# Mutating an antibody Fv against a DUF3887 protein

The target, a DUF3887 domain-containing protein from Acetobacteraceae: MKKLMCAGLTMAALTMVGLPAARAATSETALATTDMKQMLGAIAHPDYSAFVAPASDGFKASVDSKKFEAQAQIIDSKIPLAQPYSVKFITTQKVGQFINYIFEVTLHNGDQVLTSLNLDAGKVAGFHLL

The starting antibody Fv: VH: QVQLVQSGAEVKKPGSSVKVSCKASGYTFRFYAISWVRQAPGQGLEYLGYIVGGVGITNYNEKFKGRVTITADKSTSTAYMELSSLRSEDTAVYYCARMIPFKPPSGGLDVWGQGTMVTVSS VL: DVVMTQSPLSLPVTLGQPASISCRSSQSLEDLFGNNLLNWFQQRPGQSPRRLIYKASNRASGVPDRFSGSGSGTDFTLKISRVEAEDVGVYYCMQYFLQPHTFGQGTKLEIK

Predicted starting complex, target first:
């Protein structure tokens, strides 16, 4: 299950003010990048606990620990994350109340995959591979 | 209103190439993918590949190895599919369709272009 | 590649009666989050495909509630509770869990 998506984002709309955006974004971007690297590593060498460690309780509940290794192996068969790869932060996208951090993953063979995660109060609340 | 408008029908000779365009409007092109799907007359649907608009990252169906090239021009919000070394079995309607990669509730191919008939004949 | 197999390939139905179309995948379409990444499309004669169902069971916007999707893992079903004349066309399932995305062969629904 993906994350929280607020249909009817009435209040949010508004009230997001205060901290210097550039500084907060840089801090959050570093956290998101670290979390992306950890979560990709936990898919590459399947490890459920490592995958959900940076995540919110809701996110953790959405990932079936019993099926994780089998699903990660399926992903690894098509996206070879067990080989060396690099992760590059590209940009952010606002999705309702949340900031979606988008990354470019360059695989060993030069192929590229887009990935994303979003943060809610500093915890991963959503994660996607394209 | 989200819309994908494709270029007009093409008649091509074997061995040549075709380039079909897909102009997107009504949404932010940058973070959505455009997928290409074809349908030979009387046949089912076949996936060719996709491009993520503003980033330019592509993925191709290996069946079309080296013959298909998918590109995008984010300044015009337009994706292109080029198929080279055409054969009579490439005669088909070619569709572009939008994929919503990172936005819940996500799903594949939510908006389709009108299709472009490509006929390959001597 | 993930093979998608539909049955039946031809489905004549009396107006007002239910219809059911089966789609089976050669491997599980369940992602890390328990989502089954399967779409159903309708293609009316002479038209582009239209998305009916995403994530196996979620009805797309503007799709009548007589259409429903169900199933998980490798076995999926599209149901039409009461077939209407406008439902004539070809129905396709598609998996979008693994590249390349693959379609079923299509099921042609006709009024008999």
């Amino acid at each position: 299950m993906k994350k929280l998506m607020c249909a009817g984002l009435t209040m949010a709309a508004l009230t997001m003010v205060g901290l210097p955006a550039a500084r907060a974004a840089t801090s959050e971007t570093a956290l998101a990048t670290t979390d992306m690297k950890q979560m990709l590593g936990a898919i590459a060498h399947p490890d459920y606990s490592a995958f959900v460690a940076p995540a919110s309780d809701g996110f953790k509940a959405s990932v079936d620990s019993k099926k994780f290794e089998a699903q990660a192996q399926i992903i690894d068969s098509k996206i070879p994350l067990a080989q060396p790869y690099s992760v590059k932060f590209i940009t952010t996208q606002k999705v309702g109340q949340f900031i979606n951090y988008i990354f470019e993953v360059t695989l060993h063979n030069g192929d590229q995959v887009l990935t994303s995660l979003n943060l809610d109060a500093g915890k991963v609340a959503g994660f996607h591979l394209l | 209103q989200v819309q994908l408008v494709q270029s007009g029908a093409e008649v091509k000779k074997p061995g040549s190439s075709v380039k079909v365009s897909c102009k997107a409007s009504g949404y932010t092109f940058r973070f959505y993918a455009i997928s290409w799907v074809r349908q030979a007359p009387g046949q089912g649907l076949e996936y060719l590949g996709y491009i993520v608009g503003g980033v330019g990252i592509t993925n191709y169906n290996e069946k079309f190895k080296g013959r298909v090239t998918i590109t995008a021009d984010k300044s015009t919000s337009t994706a292109y599919m080029e198929l080279s070394s055409l054969r009579s079995e490439d005669t088909a309607v070619y569709y572009c369709a939008r994929m919503i990669p990172f936005k819940p509730p996500s799903g594949g191919l939510d908006v389709w272009g009108q299709g472009t008939m490509v006929t390959v004949s001597s | 590649d993930v093979v998608m197999t539909q049955s039946p390939l031809s489905l004549p139905v009396t107006l007002g009666q239910p219809a059911s179309i089966s789609c089976r995948s050669s491997q599980s379409l369940e992602d890390l989050f328990g989502n089954n990444l399967l779409n159903w499309f309708q293609q009316r004669p002479g038209q582009s495909p239209r998305r009916l169902i995403y994530k196996a069971s979620n009805r797309a916007s503007g799709v009548p509630d007589r259409f429903s999707g169900s199933g998980s893992g490798t076995d999926f079903t599209l149901k039409i509770s009461r077939v209407e004349a406008e439902d004539v066309g070809v129905y396709y399932c598609m998996q979008y869990f693994l590249q390349p995305h693959t379609f079923g062969q299509g099921t042609k629904l006709e009024i008999k």

Numbering runs sequentially along each chain. Antibody residues are labelled heavy or light, and all others belong to the target. Every structure and outcome here was computed, not measured.

The site had two parts. On the mostly helical side, light L32 sat among target I43, F51, F68, Q71 and I75, while light E30 formed a salt bridge with K67. On the strand side, the heavy loops covered target Q93, I102, E104, L114 and S116, along with the terminal L130. Each mutant was compared with the parent sequence, meaning the best design up to that point.

1. The first mutant combined heavy V55A and S106A with light D31R and L32Y. Neither heavy residue had a stable contact; in CDR-L1, light D31 grazed Q71 and light L32 filled its largely hydrophobic pocket. Once these mutations were in the sequence, predicted affinity was far lower, and they were dropped. The complex could not be modelled reliably, so there were no new contacts to read. Burying a tyrosine hydroxyl may have been costly, but any of the four could have contributed.

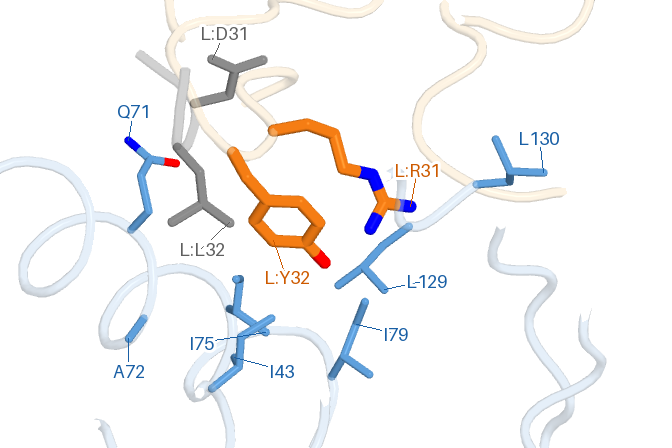
Light L32Y and D31R, with old side chains in gray, new ones in orange, and target residues including I43, Q71 and I75 in blue. In every panel, a dashed line is a polar contact in that particular model; only those that persist from model to model count as bonds in the text.

2. Light F33Q replaced a CDR-L1 ring that lay against target F59, S62, V63 and F127. When we introduced it, we saw tighter predicted binding, and this mutant became the parent sequence. The glutamine kept the F59 contact and hydrogen-bonded to the F127 backbone. The light D31 backbone also gained a hydrogen bond to Q71, while light F97 left I74. An amide probably suited a spot that offered backbone polar groups as well as aromatic surface.

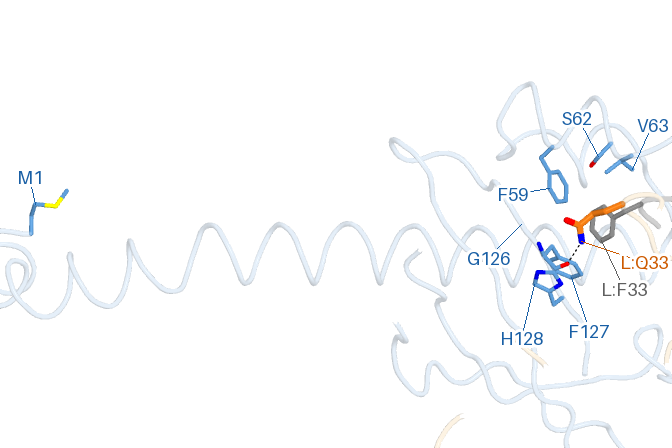
Light F33Q near target F59, S62, V63 and F127.

3. Heavy F31L changed a CDR-H1 residue resting on target T91 and Q93. The short version: likely no change in predicted binding, so the parent sequence stayed. The leucine lost T91 but still met Q93 and added a backbone hydrogen bond to it, suggesting that the ring was dispensable.

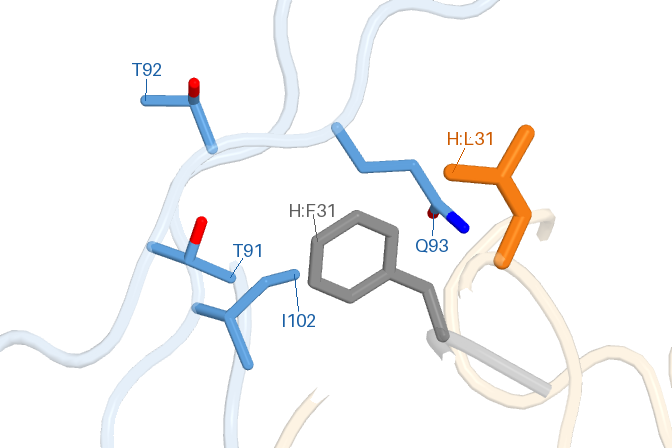
Heavy F31L near target T91, Q93 and I102.

4. Heavy P104M altered a CDR-H3 proline that only brushed target H128. Once it was in the sequence, computed affinity was essentially unchanged, and it was not kept. Methionine made fuller contact with H128, though the cost of a more flexible loop may have offset this.

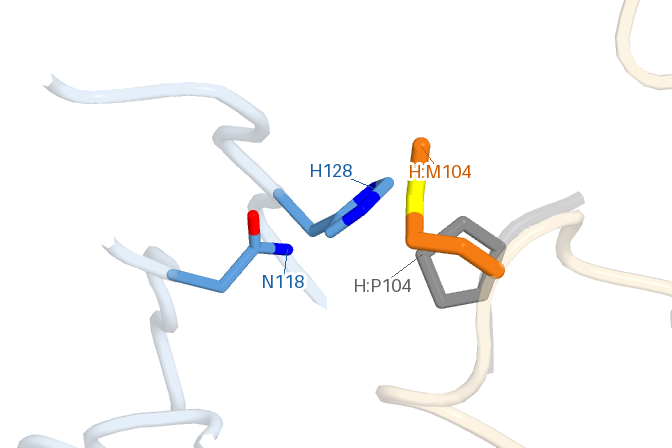
Heavy P104M near target N118 and H128.

5. Light Q33P and G34I came together. The glutamine had contacted F59 and bonded to the F127 backbone, while the glycine had skimmed S62. When we introduced the pair, modelled binding was much looser, and both were discarded. Proline lay against F59 and S62 without the F127 bond; isoleucine touched D64 and formed a backbone-to-backbone hydrogen bond with S62. Both mutations restrict backbone geometry, so they may have strained CDR-L1.

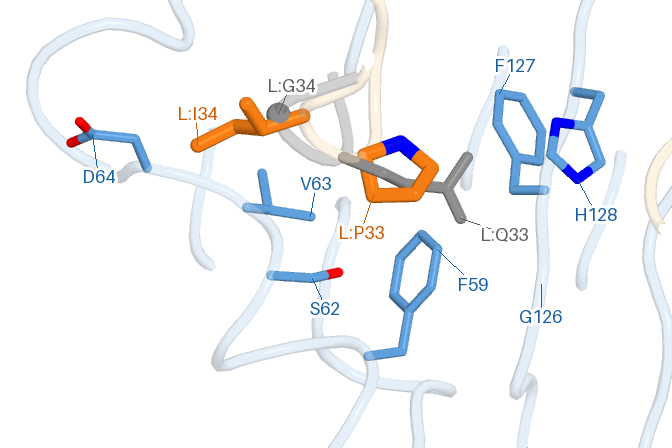
Light Q33P and G34I near target F59, S62, D64 and F127.

6. This mutant joined heavy P101L, F102H and K103Q to light L32W in the helical pocket. In CDR-H3, heavy P101 had touched L130 and heavy K103 had touched V95. Heavy F102 had covered target I102, L114, S116 and L130, with a backbone hydrogen bond to N100. The short version: much worse predicted binding, and nothing was kept. Heavy L101 added I102, but heavy H102 held only H128 and L130, and heavy Q103 made only faint contacts. Light W32 traded I43 for F59, V63, F127 and a backbone bond to S62, while light F97 lost I75. Poorer strand coverage or a crowded pocket could have been responsible.

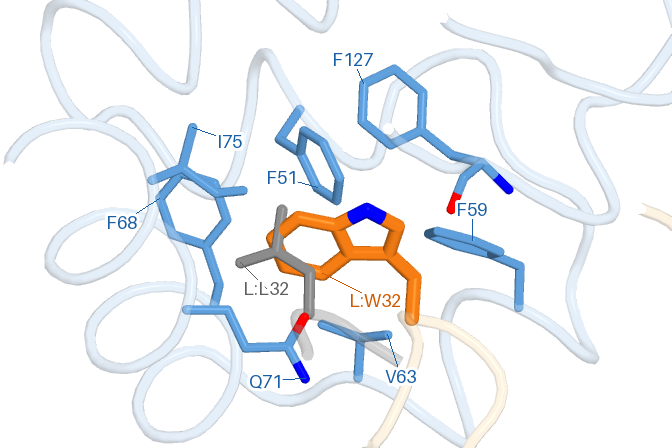
Light L32W among target F51, F59, F68, I75 and F127.

7. Heavy F102L and P104E were combined with light L32F and L98F. The old residues had contacted, respectively, the strand surface around L114, the edge of H128, the helical pocket and K78. Once all four were in place, predicted affinity was about the same, and the parent sequence stood. Light F32 kept the pocket contacts and added A72, and light F98 added I74. Heavy L102 retained only target I102, and heavy E104 grazed V95. The light Q33 bond to F127 and a salt bridge from heavy K65 to D111 disappeared. Gains and losses may have cancelled.

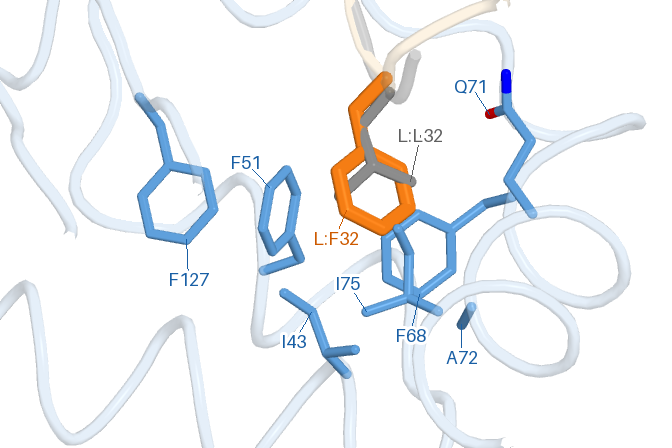
Light L32F among target I43, F51, F68, A72 and I75.

8. Heavy V52I and K103L accompanied light L32I and Q33F. Heavy V52, in CDR-H2, had rested on L114 and heavy K103 on V95; the light pair had occupied the pocket and the F59 and F127 patch. When we introduced these, we saw far looser predicted binding, and the mutant was set aside. No dependable pose emerged. Undoing light F33Q probably contributed, although its share could not be separated from the rest.

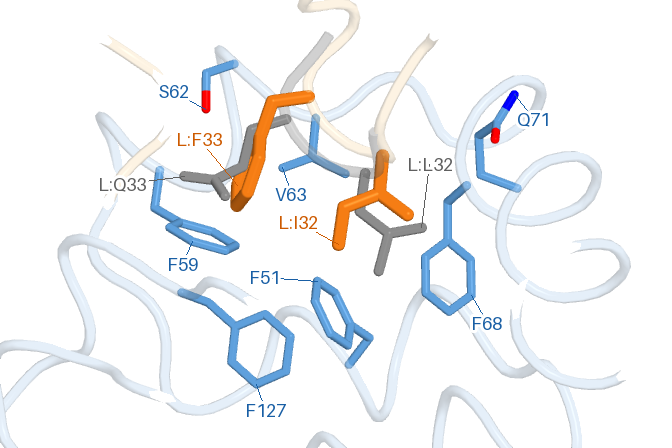
Light L32I and Q33F near target F51, F59, F68 and F127.

9. Heavy M99R put a charge where a CDR-H3 methionine had leaned on target L130. The short version: likely no change in computed binding, and it was not adopted. Arginine scarcely reached L130, which suggested that the methionine contact mattered little.

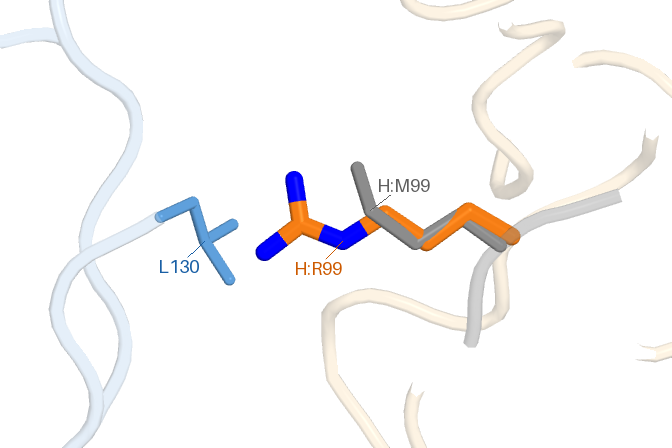
Heavy M99R beside target L130.

10. Heavy I100E was paired with light Q33F. The CDR-H3 isoleucine had no persistent contact, whereas the glutamine engaged F59 and the F127 backbone. Once both were in the sequence, predicted affinity was lower, and neither was kept. The glutamate just reached Q93, and the phenylalanine resumed its original contacts without the hydrogen bond. Given mutant 2, the reversion could have accounted for the decline.

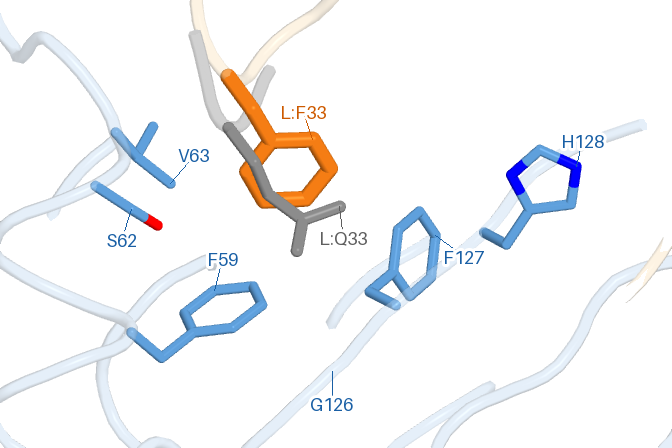
Light Q33F near target F59, S62, V63 and F127.

11. Heavy F102L was combined with light Q33F, changing both the ring on the target strands and the amide bonded to F127. When we introduced them, modelled binding was much looser, and the parent sequence remained. The pose shifted: heavy L102 met L114, S116, H128 and L130 but lost target N100 and I102. Light F33 touched F59, V63 and F127, and light F97 regained I74. Since mutant 7 had tolerated heavy F102L, any cost it carried seemed to depend on the accompanying mutations.

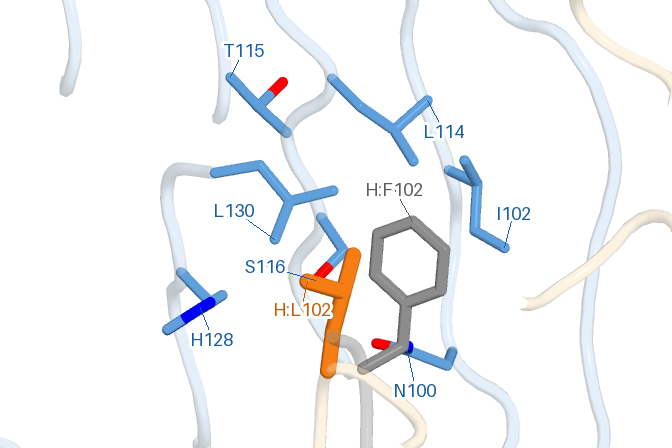
Heavy F102L near target N100, I102, L114, S116 and L130.

12. Heavy F31L, M99R and I100L came with light L29V. Heavy F31 had touched T91 and Q93, heavy M99 had touched L130, and the other two had no stable partner. The short version: likely better predicted binding, and all four entered the parent sequence. Heavy L31 stayed on Q93, heavy R99 and L100 brushed L130 and Q93 respectively, and light V29 still lacked a partner. These contacts did not explain the gain. Heavy F31L and M99R had each been neutral alone, pointing to the other two mutations or to a combined effect.

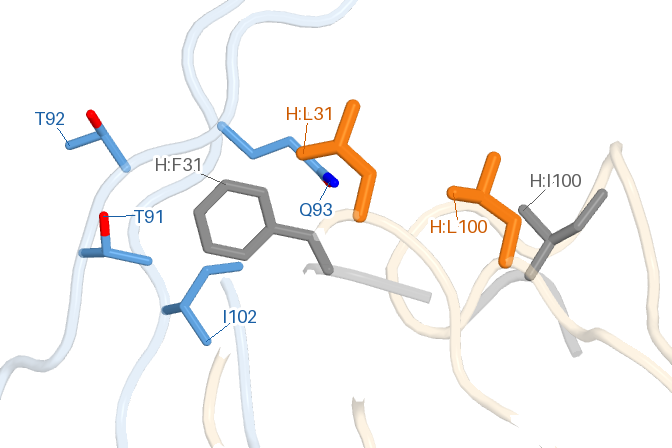
Heavy F31L and I100L near target T91, Q93 and I102.

13. Heavy F29L in CDR-H1 and heavy G53L in CDR-H2 changed two residues with no lasting target contact. Once they were in the sequence, predicted affinity was higher, and both were carried forward. Heavy L29 grazed Q93, heavy L53 found no partner, and heavy L31 moved from Q93 to target I102. The pair may have reshaped the loops so that this leucine met a more hydrophobic surface, but neither mutation was tested alone.

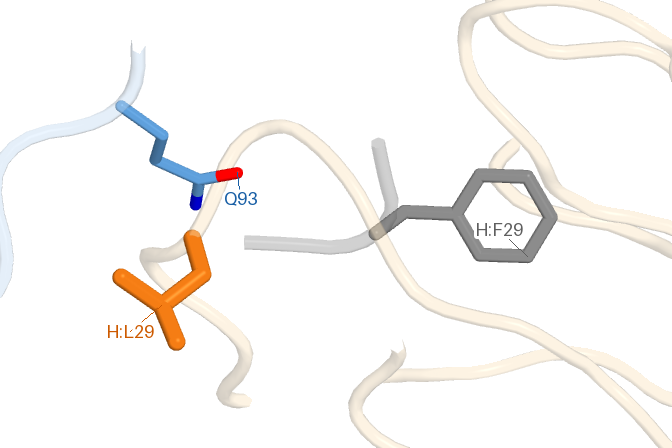
Heavy F29L near target Q93, with the old binder laid onto the new pose.

14. This mutant carried light D31Q, L32W, G34Y and F97L. Before, light D31 had bonded to Q71 through its backbone, light L32 had filled the pocket, light G34 had skimmed S62, and light F97 in CDR-L3 had rested on I75. When we introduced the set, we saw looser predicted binding, and it was dropped. The tryptophan reached V63, F127 and L129 and took over the F127 backbone bond, while light Q33 bonded to S62 and A125 instead. Light Y34 lay on S62, but light Q31 and L97 made only glancing contacts. The bulky indole may have forced a less favorable loop arrangement.

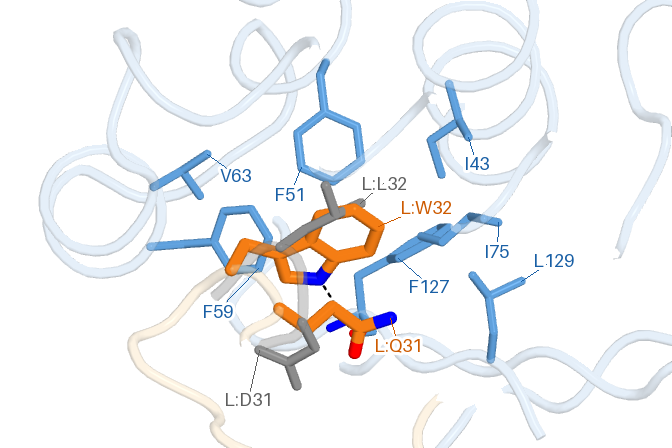
Light L32W and D31Q near target I43, F51, I75, F127 and L129.

15. Heavy S106A removed a hydroxyl from a CDR-H3 residue with no regular target contact. The short version: likely no change in predicted binding, so the parent sequence was retained. Alanine found no partner either, consistent with a position that contributed little.

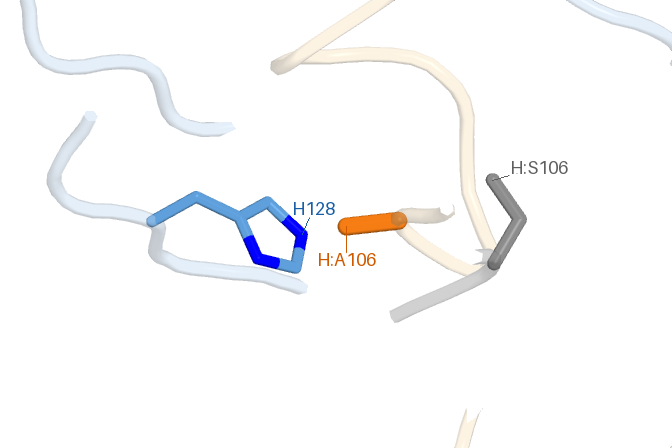
Heavy S106A with target H128.

The best design was mutant 13, predicted to bind far better than the start, with a confidently modelled interface. It carried heavy F29L, F31L, G53L, M99R and I100L, plus light L29V and F33Q.

Its sequence: VH: QVQLVQSGAEVKKPGSSVKVSCKASGYTLRLYAISWVRQAPGQGLEYLGYIVLGVGITNYNEKFKGRVTITADKSTSTAYMELSSLRSEDTAVYYCARRLPFKPPSGGLDVWGQGTMVTVSS VL: DVVMTQSPLSLPVTLGQPASISCRSSQSVEDLQGNNLLNWFQQRPGQSPRRLIYKASNRASGVPDRFSGSGSGTDFTLKISRVEAEDVGVYYCMQYFLQPHTFGQGTKLEIK

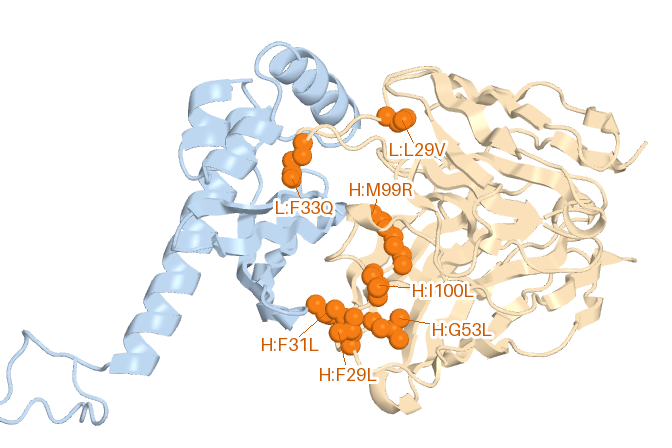
The final complex, with the target in pale blue, the binder in pale orange and side chains that differ from the start as orange spheres.

On the helical side, the predictions favored a hydrophobic anchor beside a polar partner: leucine at light 32 in the I43, F51, F68 and I75 pocket, and glutamine at light 33 against F59 and the F127 backbone. Phenylalanine at light 32 was tolerated in one combination. In the final model, light F97 and L98 covered I74, I75 and K78, and acidic light E30 and D1 paired with K67 and K78.

On the strand side, the favored design used mostly hydrophobic side chains: heavy L31 and F102 on target I102, heavy V52 and I57 on L114, and heavy P101 on L130. Heavy R30 added hydrogen bonds to T91 and T92, and the heavy F102 backbone bonded to N100. Both gains involving the heavy chain included aliphatic replacements at positions with little direct contact, so such positions deserve attention too.

The predictions argued against phenylalanine at light 33. They also disfavored mutants with proline there, with tyrosine, tryptophan or isoleucine at light 32, or with bulky residues at light 34, though these were only ever tested alongside other mutations.